# A minibinder against a Sphingomonadaceae DUF1311 protein

The site on this DUF1311 domain-containing protein from Sphingomonadaceae posed a problem of mixed chemistry. Tryptophan, methionine and leucine side chains lay among polar groups and a glycine-rich loop, so a binder had to cover greasy surface without stranding hydrogen-bonding partners. All structures and changes in binding described here came from computation, not experiment.

Target sequence: MLGPILLAAMQFIPNATTCADSGNLPQQMMNACAAWDFEQADAELNATWPVVLDYVRTHLSEEFAWDERPSGEERLRAAQRAWITLRDEHCGVWAYHMRGGTAEPLLFHACKTRMTRERIEELRALMIEDQ

Starting 87-residue minibinder: DDDERERFERFVELTGLDEDQLEALARSLRQELREYEEQYDEDGRDDPEARARYRATLRFLRRLIRYLRARDDDNDEDLRELARFVQ

The predicted pose of the binder on its target:
């Protein structure tokens, strides 16, 4: 039989309301709220990406006969792929301060949320001209 | 060591967790340490990996409590109890 805390965790649905005061929640629910926070940051990144990509295609990807280097779009896509790997591995290491403990997922998702929000700002900063 | 304290403070700031969340983390770590102690008392089994994790968790918890106490001017009773636990 599942205990009361485990059963409550199985029915806990993280959202803006249930996570508003996550410091009063058991660790498993704090972990779920941290994962939810990352899902919000990731969703914001996914919403930001096509806007920035379109800007880079339009303003930073012109071809020139004198320059055969990759387009801005090609470089941006490569940068984003490398950045995703960097984020996930760095935050894995970061979370190893609590490796094997119940708080490891908390640290992992908090780290990914921070890096993802910083990346969103870096991507937006490429768009120096008003839309 | 001032340098070590400053590095831990930077680590905590980068988590983005507020003080209520950090206190909840401290309570969770205390619970994990208590569970290890109870298991060891019951089994008597030497488990080097569990002992290493216990020691790492205790060191982290001590630093976390020091961080929280430096920022708490309102005599948080839960924080005082945590501080006694790690002494």
């Amino acid at each position: 039989m599942l205990g009361p805390i485990l059963l409550a965790a199985m029915q806990f649905i993280p959202n803006a309301t249930t996570c508003a005061d996550s410091g009063n929640l058991p660790q498993q629910m704090m972990n779920a709220c941290a994962a939810w926070d990352f899902e919000q940051a990731d969703a914001e990144l996914n919403a930001t990406w096509p806007v920035v990509l379109d800007y880079v295609r339009t303003h930073l990807s012109e071809e020139f006969a004198w320059d055969e280097r990759p387009s801005g779009e090609e470089r941006l896509r490569a940068a984003q792929r490398a950045w995703i790997t960097l984020r996930d591995e760095h935050c894995g290491v970061w979370a190893y301060h609590m490796r094997g403990g119940t708080a490891e997922p908390l640290l992992f998702h908090a780290c990914k949320t921070r890096m993802t929000r910083e990346r969103i700002e870096e991507l937006r900063a490429l768009m120096i001209e008003d839309q | 060591d001032d340098d070590e304290r400053e590095r831990f403070e930077r680590f905590v700031e980068l988590t983005g967790l507020d003080e209520d969340q950090l206190e909840a983390l401290a309570r969770s770590l205390r619970q994990e340490l208590r569970e290890y102690e109870e298991q060891y008392d019951e089994d008597g089994r030497d488990d080097p990996e569990a002992r290493a994790r216990y020691r790492a968790t205790l060191r982290f918890l001590r630093r976390l409590i020091r961080y929280l106490r430096a920022r708490d001017d309102d005599n948080d009773e839960d924080l005082r109890e945590l501080a006694r636990f790690v002494q």

Each mutant was compared with the baseline, the best design up to that point. Residues belong to the binder unless labelled as the target's.

## The aromatic patch and the glycine-rich loop

The first mutant combined F11->I and L25->I. F11, in helix 1, lay against target W94 and H97, while L25, in helix 2, grazed target Q27, M30, A103 and L106. It scored far below the baseline, with no reliable binding pose. Branching near the backbone may have suited one of these helical positions poorly.

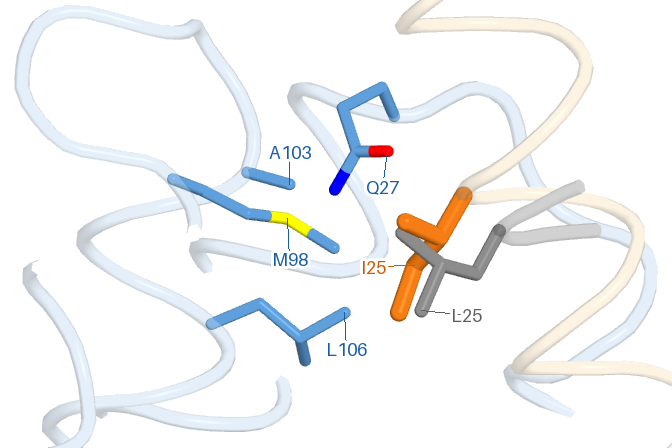
L25->I near target Q27, A103 and L106, with the old side chain gray, the new one orange and target residues blue. The close-ups each come from a single predicted structure, whose polar contacts are dashed; the text counts only contacts that most of the models share.

F11->V came with L29->A and F60->Y. Besides F11's contacts, this involved L29 resting on target M98 and F60, in helix 3, covering target H97 and M98. The modelled interface deteriorated sharply and could not be placed with confidence. Two smaller side chains plausibly left too much of the patch uncovered.

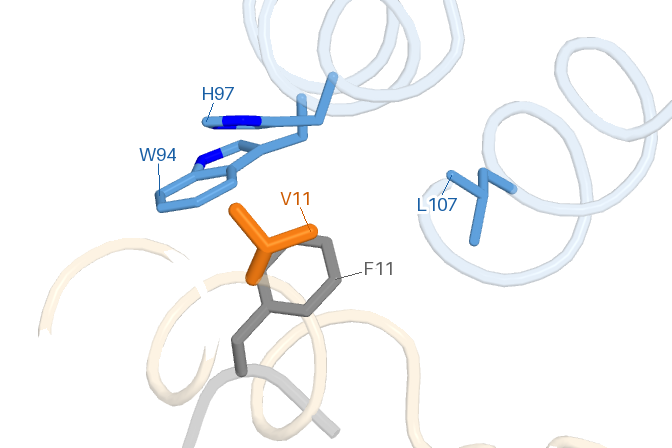
F11->V beside target W94, H97 and L107.

F11->D and F60->L replaced both rings on that patch, and E32->V replaced a helix 2 glutamate that packed against target T102 and hydrogen-bonded to it, backbone included. The set was predicted to be severely damaging, leaving no dependable pose. Valine could not make those bonds, though its share of the loss was unknown.

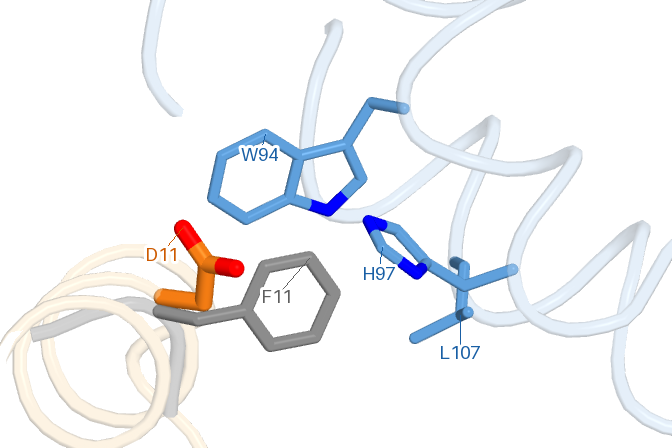
F11->D, overlaid on the earlier pose, near target W94 and H97.

E32->V was then paired with R53->E, in helix 3, where arginine lay against target G100. This mutant also fell far below the baseline and lacked a credible pose. Both swaps altered contacts with the same target loop, suggesting that it helped to position the binder.

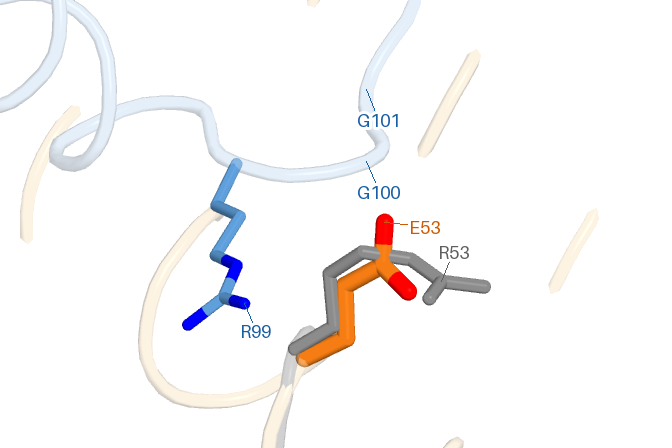
R53->E, overlaid on the earlier pose, by target R99, G100 and G101.

## The charged edges and helix 2

L14->E changed a helix 1 residue that touched target W94 and R114, with a backbone hydrogen bond to the latter. D20->H changed a helix 2 aspartate close to target D21. The modelled interface improved, and the pair entered the baseline. H20 hydrogen-bonded to target D21 and touched target G23, E14 stayed against target R114, and T15 now reached target W94. Relief of the repulsion between aspartates was a likely contributor.

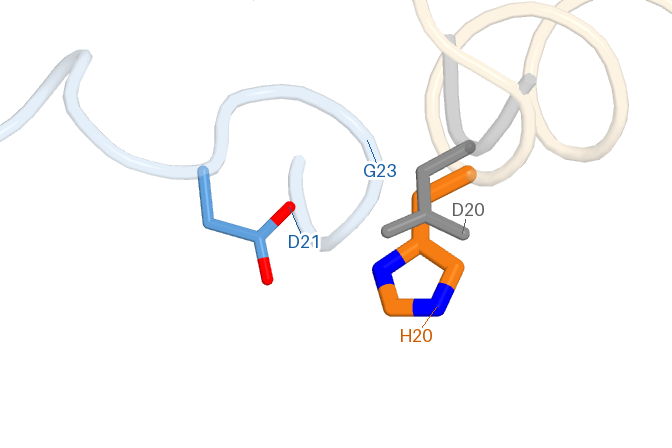
D20->H beside target D21 and G23.

The next mutant carried F11->K, E14->Y, T15->V and L29->S. The old residues covered target W94 and H97 (F11), R114 (E14), W94 (T15, in a loop) and M98 (L29). It scored far lower, and its pose was uncertain. Lysine and serine may have been poor partners for the greasy patch, but no swap was isolated.

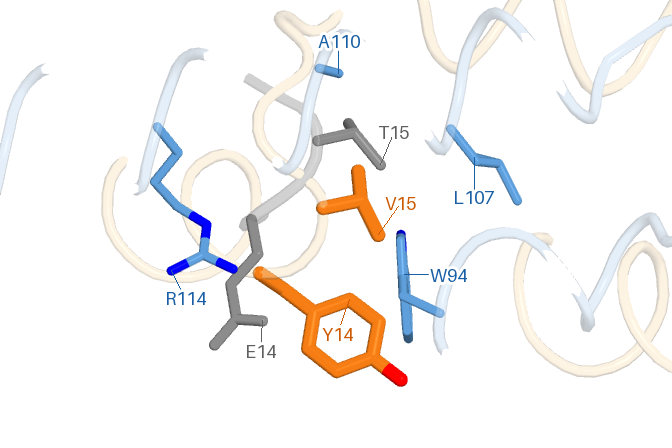
T15->V and E14->Y near target W94, A110 and R114.

Q21->S shortened a helix 2 residue hydrogen-bonded to target S22, while L25->M altered the leucine lightly touching target M30 and L106. The prediction was heavily damaging, with no trustworthy pose. Serine may have been too short to keep the bond.

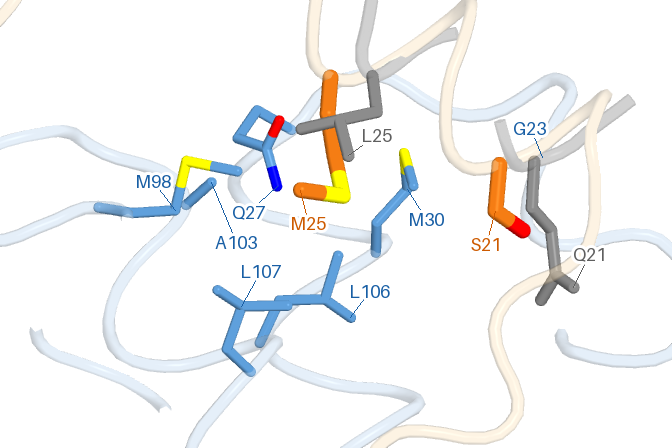
L25->M and Q21->S near target G23, M30 and L106.

E14->S, Q21->M, L25->F and S28->K were made together. The outgoing residues touched target R114, S22, L106 and Q27, respectively, Q21 and S28 through hydrogen bonds. The modelled interface deteriorated badly and had no settled arrangement. Methionine lacked glutamine's amide, and the larger residues at 25 and 28 may have crowded helix 2.

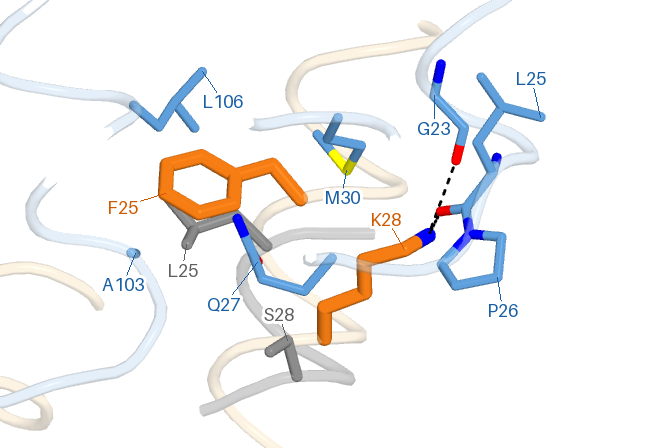
S28->K and L25->F near target Q27, M30 and L106.

H20->W, Q21->N and E32->Q replaced hydrogen-bond partners of target D21, S22 and T102, and F60->G removed a ring from target M98. The mutant landed far below the baseline, without a convincing pose. Glycine could have cost both packing and helix stability.

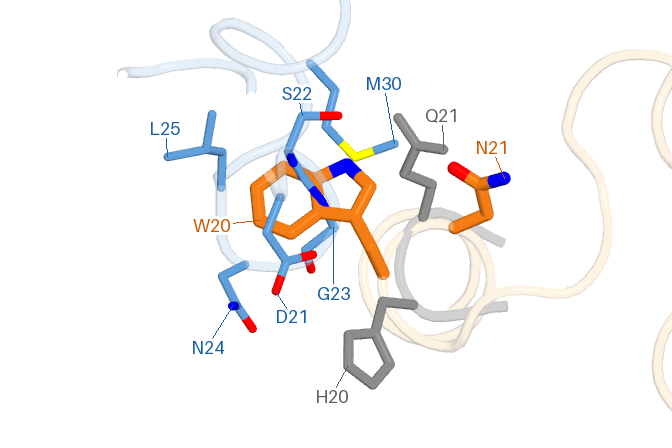
H20->W and Q21->N, overlaid on the earlier pose, by target D21, S22 and G23.

A24->V, L25->M, L29->P and E32->A all fell in helix 2. A24 sat against target G23 and M30, and the others met target L106, M98 and T102, respectively. Together they were predicted to be very damaging, and no firm pose emerged. A mid-helix proline alone might have explained this, since it breaks backbone hydrogen bonding.

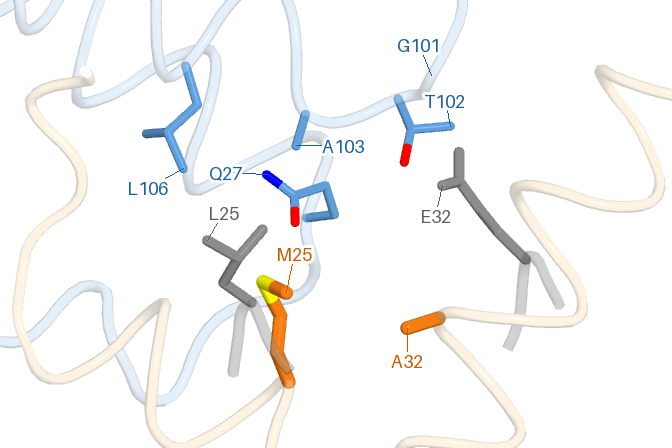
L25->M and E32->A, overlaid on the earlier pose, near target Q27, T102 and L106.

## The hydrophobic centre and its flanks

F11->Y, S28->V, L29->M and R53->Q changed residues on target W94 and H97, Q27, M98, and the fringe of R99 and G100, in that order. This mutant scored below the baseline, again with an unreliable pose. Valine could not reproduce serine's hydrogen bond to target Q27, one possible cause among several.

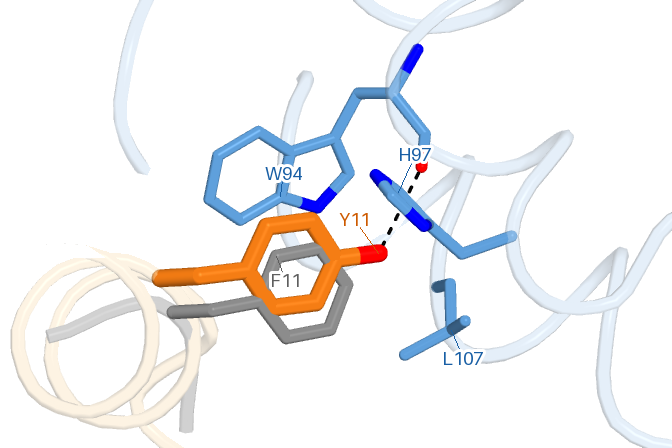
F11->Y beside target W94, H97 and L107.

F11->D and T15->S altered two neighbours of target W94, and T57->H replaced a helix 3 threonine that skimmed target M98. The combination was predicted to be advantageous and became the baseline. H57 packed against target M98 and hydrogen-bonded to the backbone of target R99, while S15 made a backbone-to-backbone bond with target C111. D11 kept only target W94, but F60 gained target W94 and H97, and L17 gained target A110. These additions may have compensated for the missing ring, which was evidently dispensable in this setting.

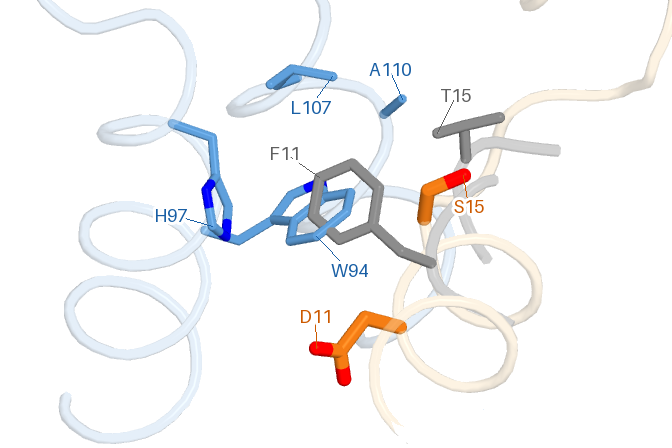
T15->S and F11->D near target W94, H97 and A110.

L17->V, A24->I, R27->N and H57->S followed. L17, in a loop, covered target L106 and A110; A24 met target G23 and M30; R27, in helix 2, brushed target G23; and H57 held target M98 and R99. The modelled interface deteriorated greatly, and the pose became doubtful. Lost reach at 17 and 57, or crowding at 24, could have been responsible.

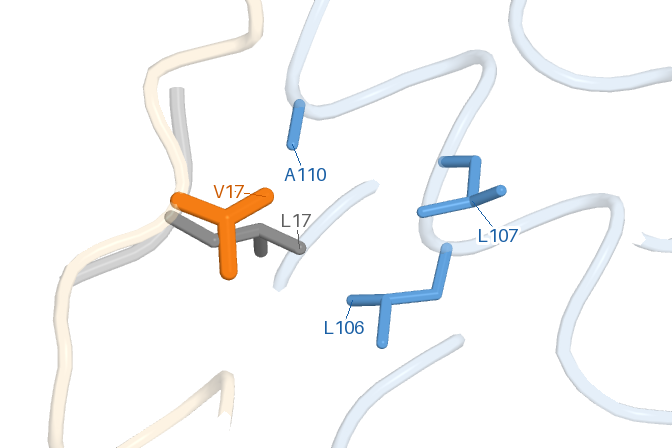
L17->V, overlaid on the earlier pose, by target L106, L107 and A110.

G16->I replaced a loop glycine just touching target A110 and R114, and A24->Q replaced the alanine on target G23 and M30. The mutant scored far below the baseline. I16 packed on target A110 and R114, and H57 and F60 picked up contacts, but Q24 kept only target M30. S15 lost its bond to target C111, and D18 came near the like-charged target D21. The added bulk probably shifted the binder.

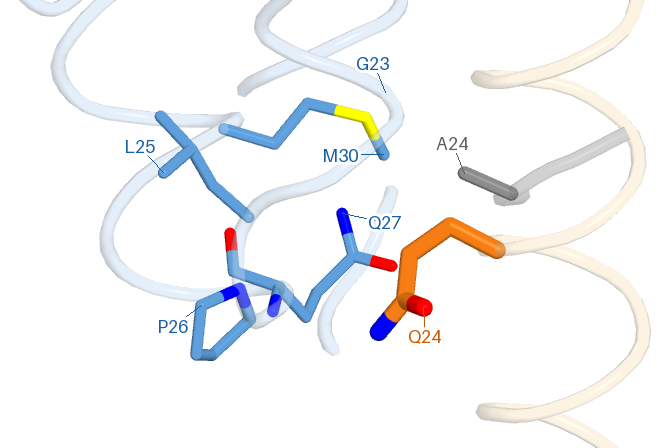
A24->Q near target G23, Q27 and M30.

## The polar rim and the periphery

E14->R reversed the charge of a residue that lay against target R114 and bonded to it through the backbone. S28->N changed the hydrogen-bond partner of target Q27. The modelled interface improved, and both swaps were kept. The same contacts persisted, although R14 now put like charges close together. The contacts did not explain the gain.

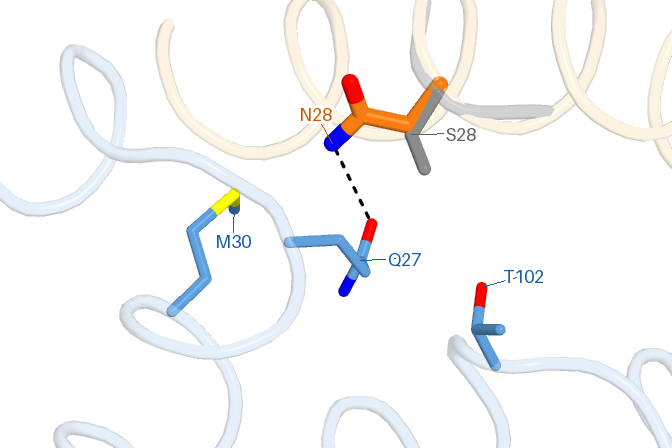
S28->N beside target Q27, M30 and T102.

D11->F changed the aspartate on target W94, and A24->G the alanine on target G23 and M30. With them came D41->R in helix 2 and E77->P in helix 4, neither in steady contact with the target. The mutant scored above the baseline and replaced it. F11 covered target W94 and H97, and G24 barely met its old partners. R14 reached target W94, L25 settled on target L106, and R27 bonded to the backbone of target G23. S15 and F60 lost target W94, and S15 also lost its bond to target C111. Aromatic packing and a closer approach of helix 2 were plausible, unseparated causes.

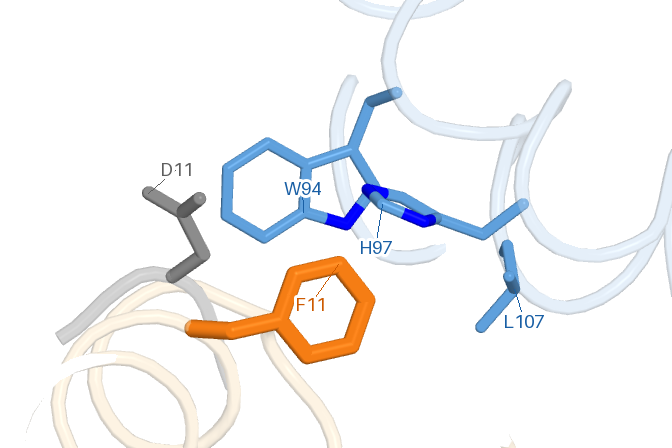
D11->F beside target W94, H97 and L107.

A56->F, in helix 3, and D76->S, in a loop, changed positions with no lasting target contact. The pair was predicted to be damaging. F56 packed against target H97 and R99, but E32 lost its bond to the backbone of target T102, and R53 left target G100. The new ring may have disturbed the fit against that loop.

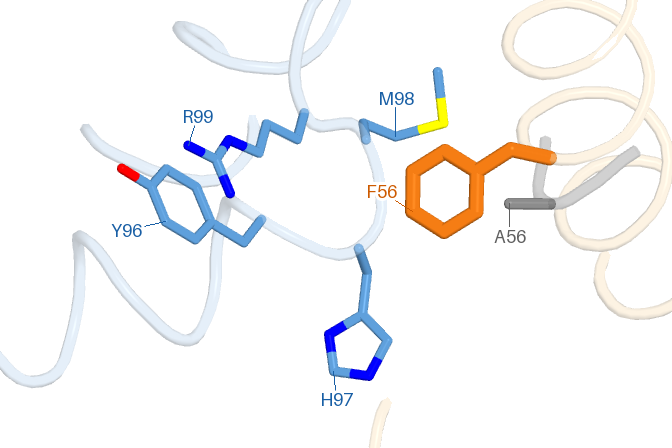
A56->F near target H97, M98 and R99.

E81->A and L82->F altered helix 4 residues that had no steady hold on the target. They were predicted to be tolerated, scoring about level with the baseline, which stayed unchanged. Neither new residue engaged the target, which probably explained the lack of effect.

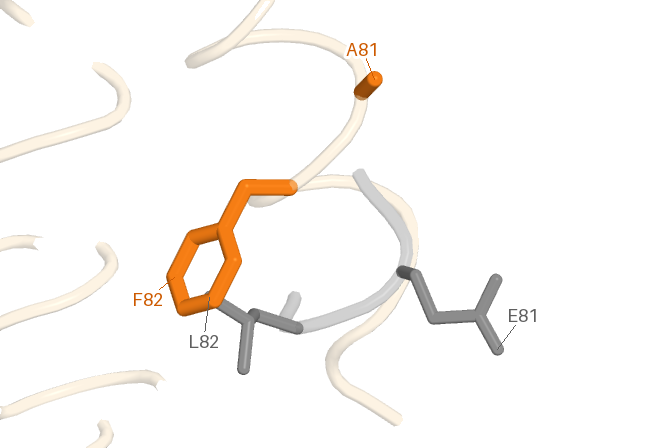
E81->A and L82->F, with the old binder overlaid on the new pose and no target residue near enough to draw.

## What the predictions favored

The best design was the mutant that introduced D11->F, A24->G, D41->R and E77->P. It also carried R14, S15, H20, N28 and H57, and it scored far above the start, with a confidently modelled interface.

Final sequence: DDDERERFERFVERSGLDEHQLEGLARNLRQELREYEEQYREDGRDDPEARARYRAHLRFLRRLIRYLRARDDDNDPDLRELARFVQ

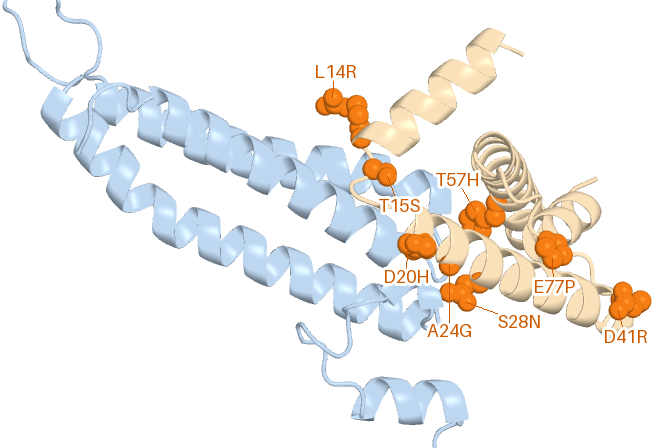
The final complex, with the target pale blue, the binder pale orange and side chains differing from the start as orange spheres.

Swaps always came in groups, so preferences at single positions remained inferences. The predictions favored a hydrophobic centre: F11 on target W94 and H97, F60 and L29 on target M98, and L17 and L25 on target L106. Aspartate was accommodated at 11 in one setting, whereas every mutant altering 25, 29 or 60 scored lower.

Around that centre, the models favored hydrogen-bonding side chains: Q21 for target S22, N28 for target Q27, E32 for target T102, and H57 and R27 for the backbones of target R99 and G23. R53 rested on target G100. Position 14 accepted long side chains of either charge beside target R114, and position 24 appeared to need alanine or glycine.

The predictions argued against an acid facing target D21, proline within helix 2, and bulk at 16, 24 or 56, especially where new packing came at the expense of existing backbone hydrogen bonds.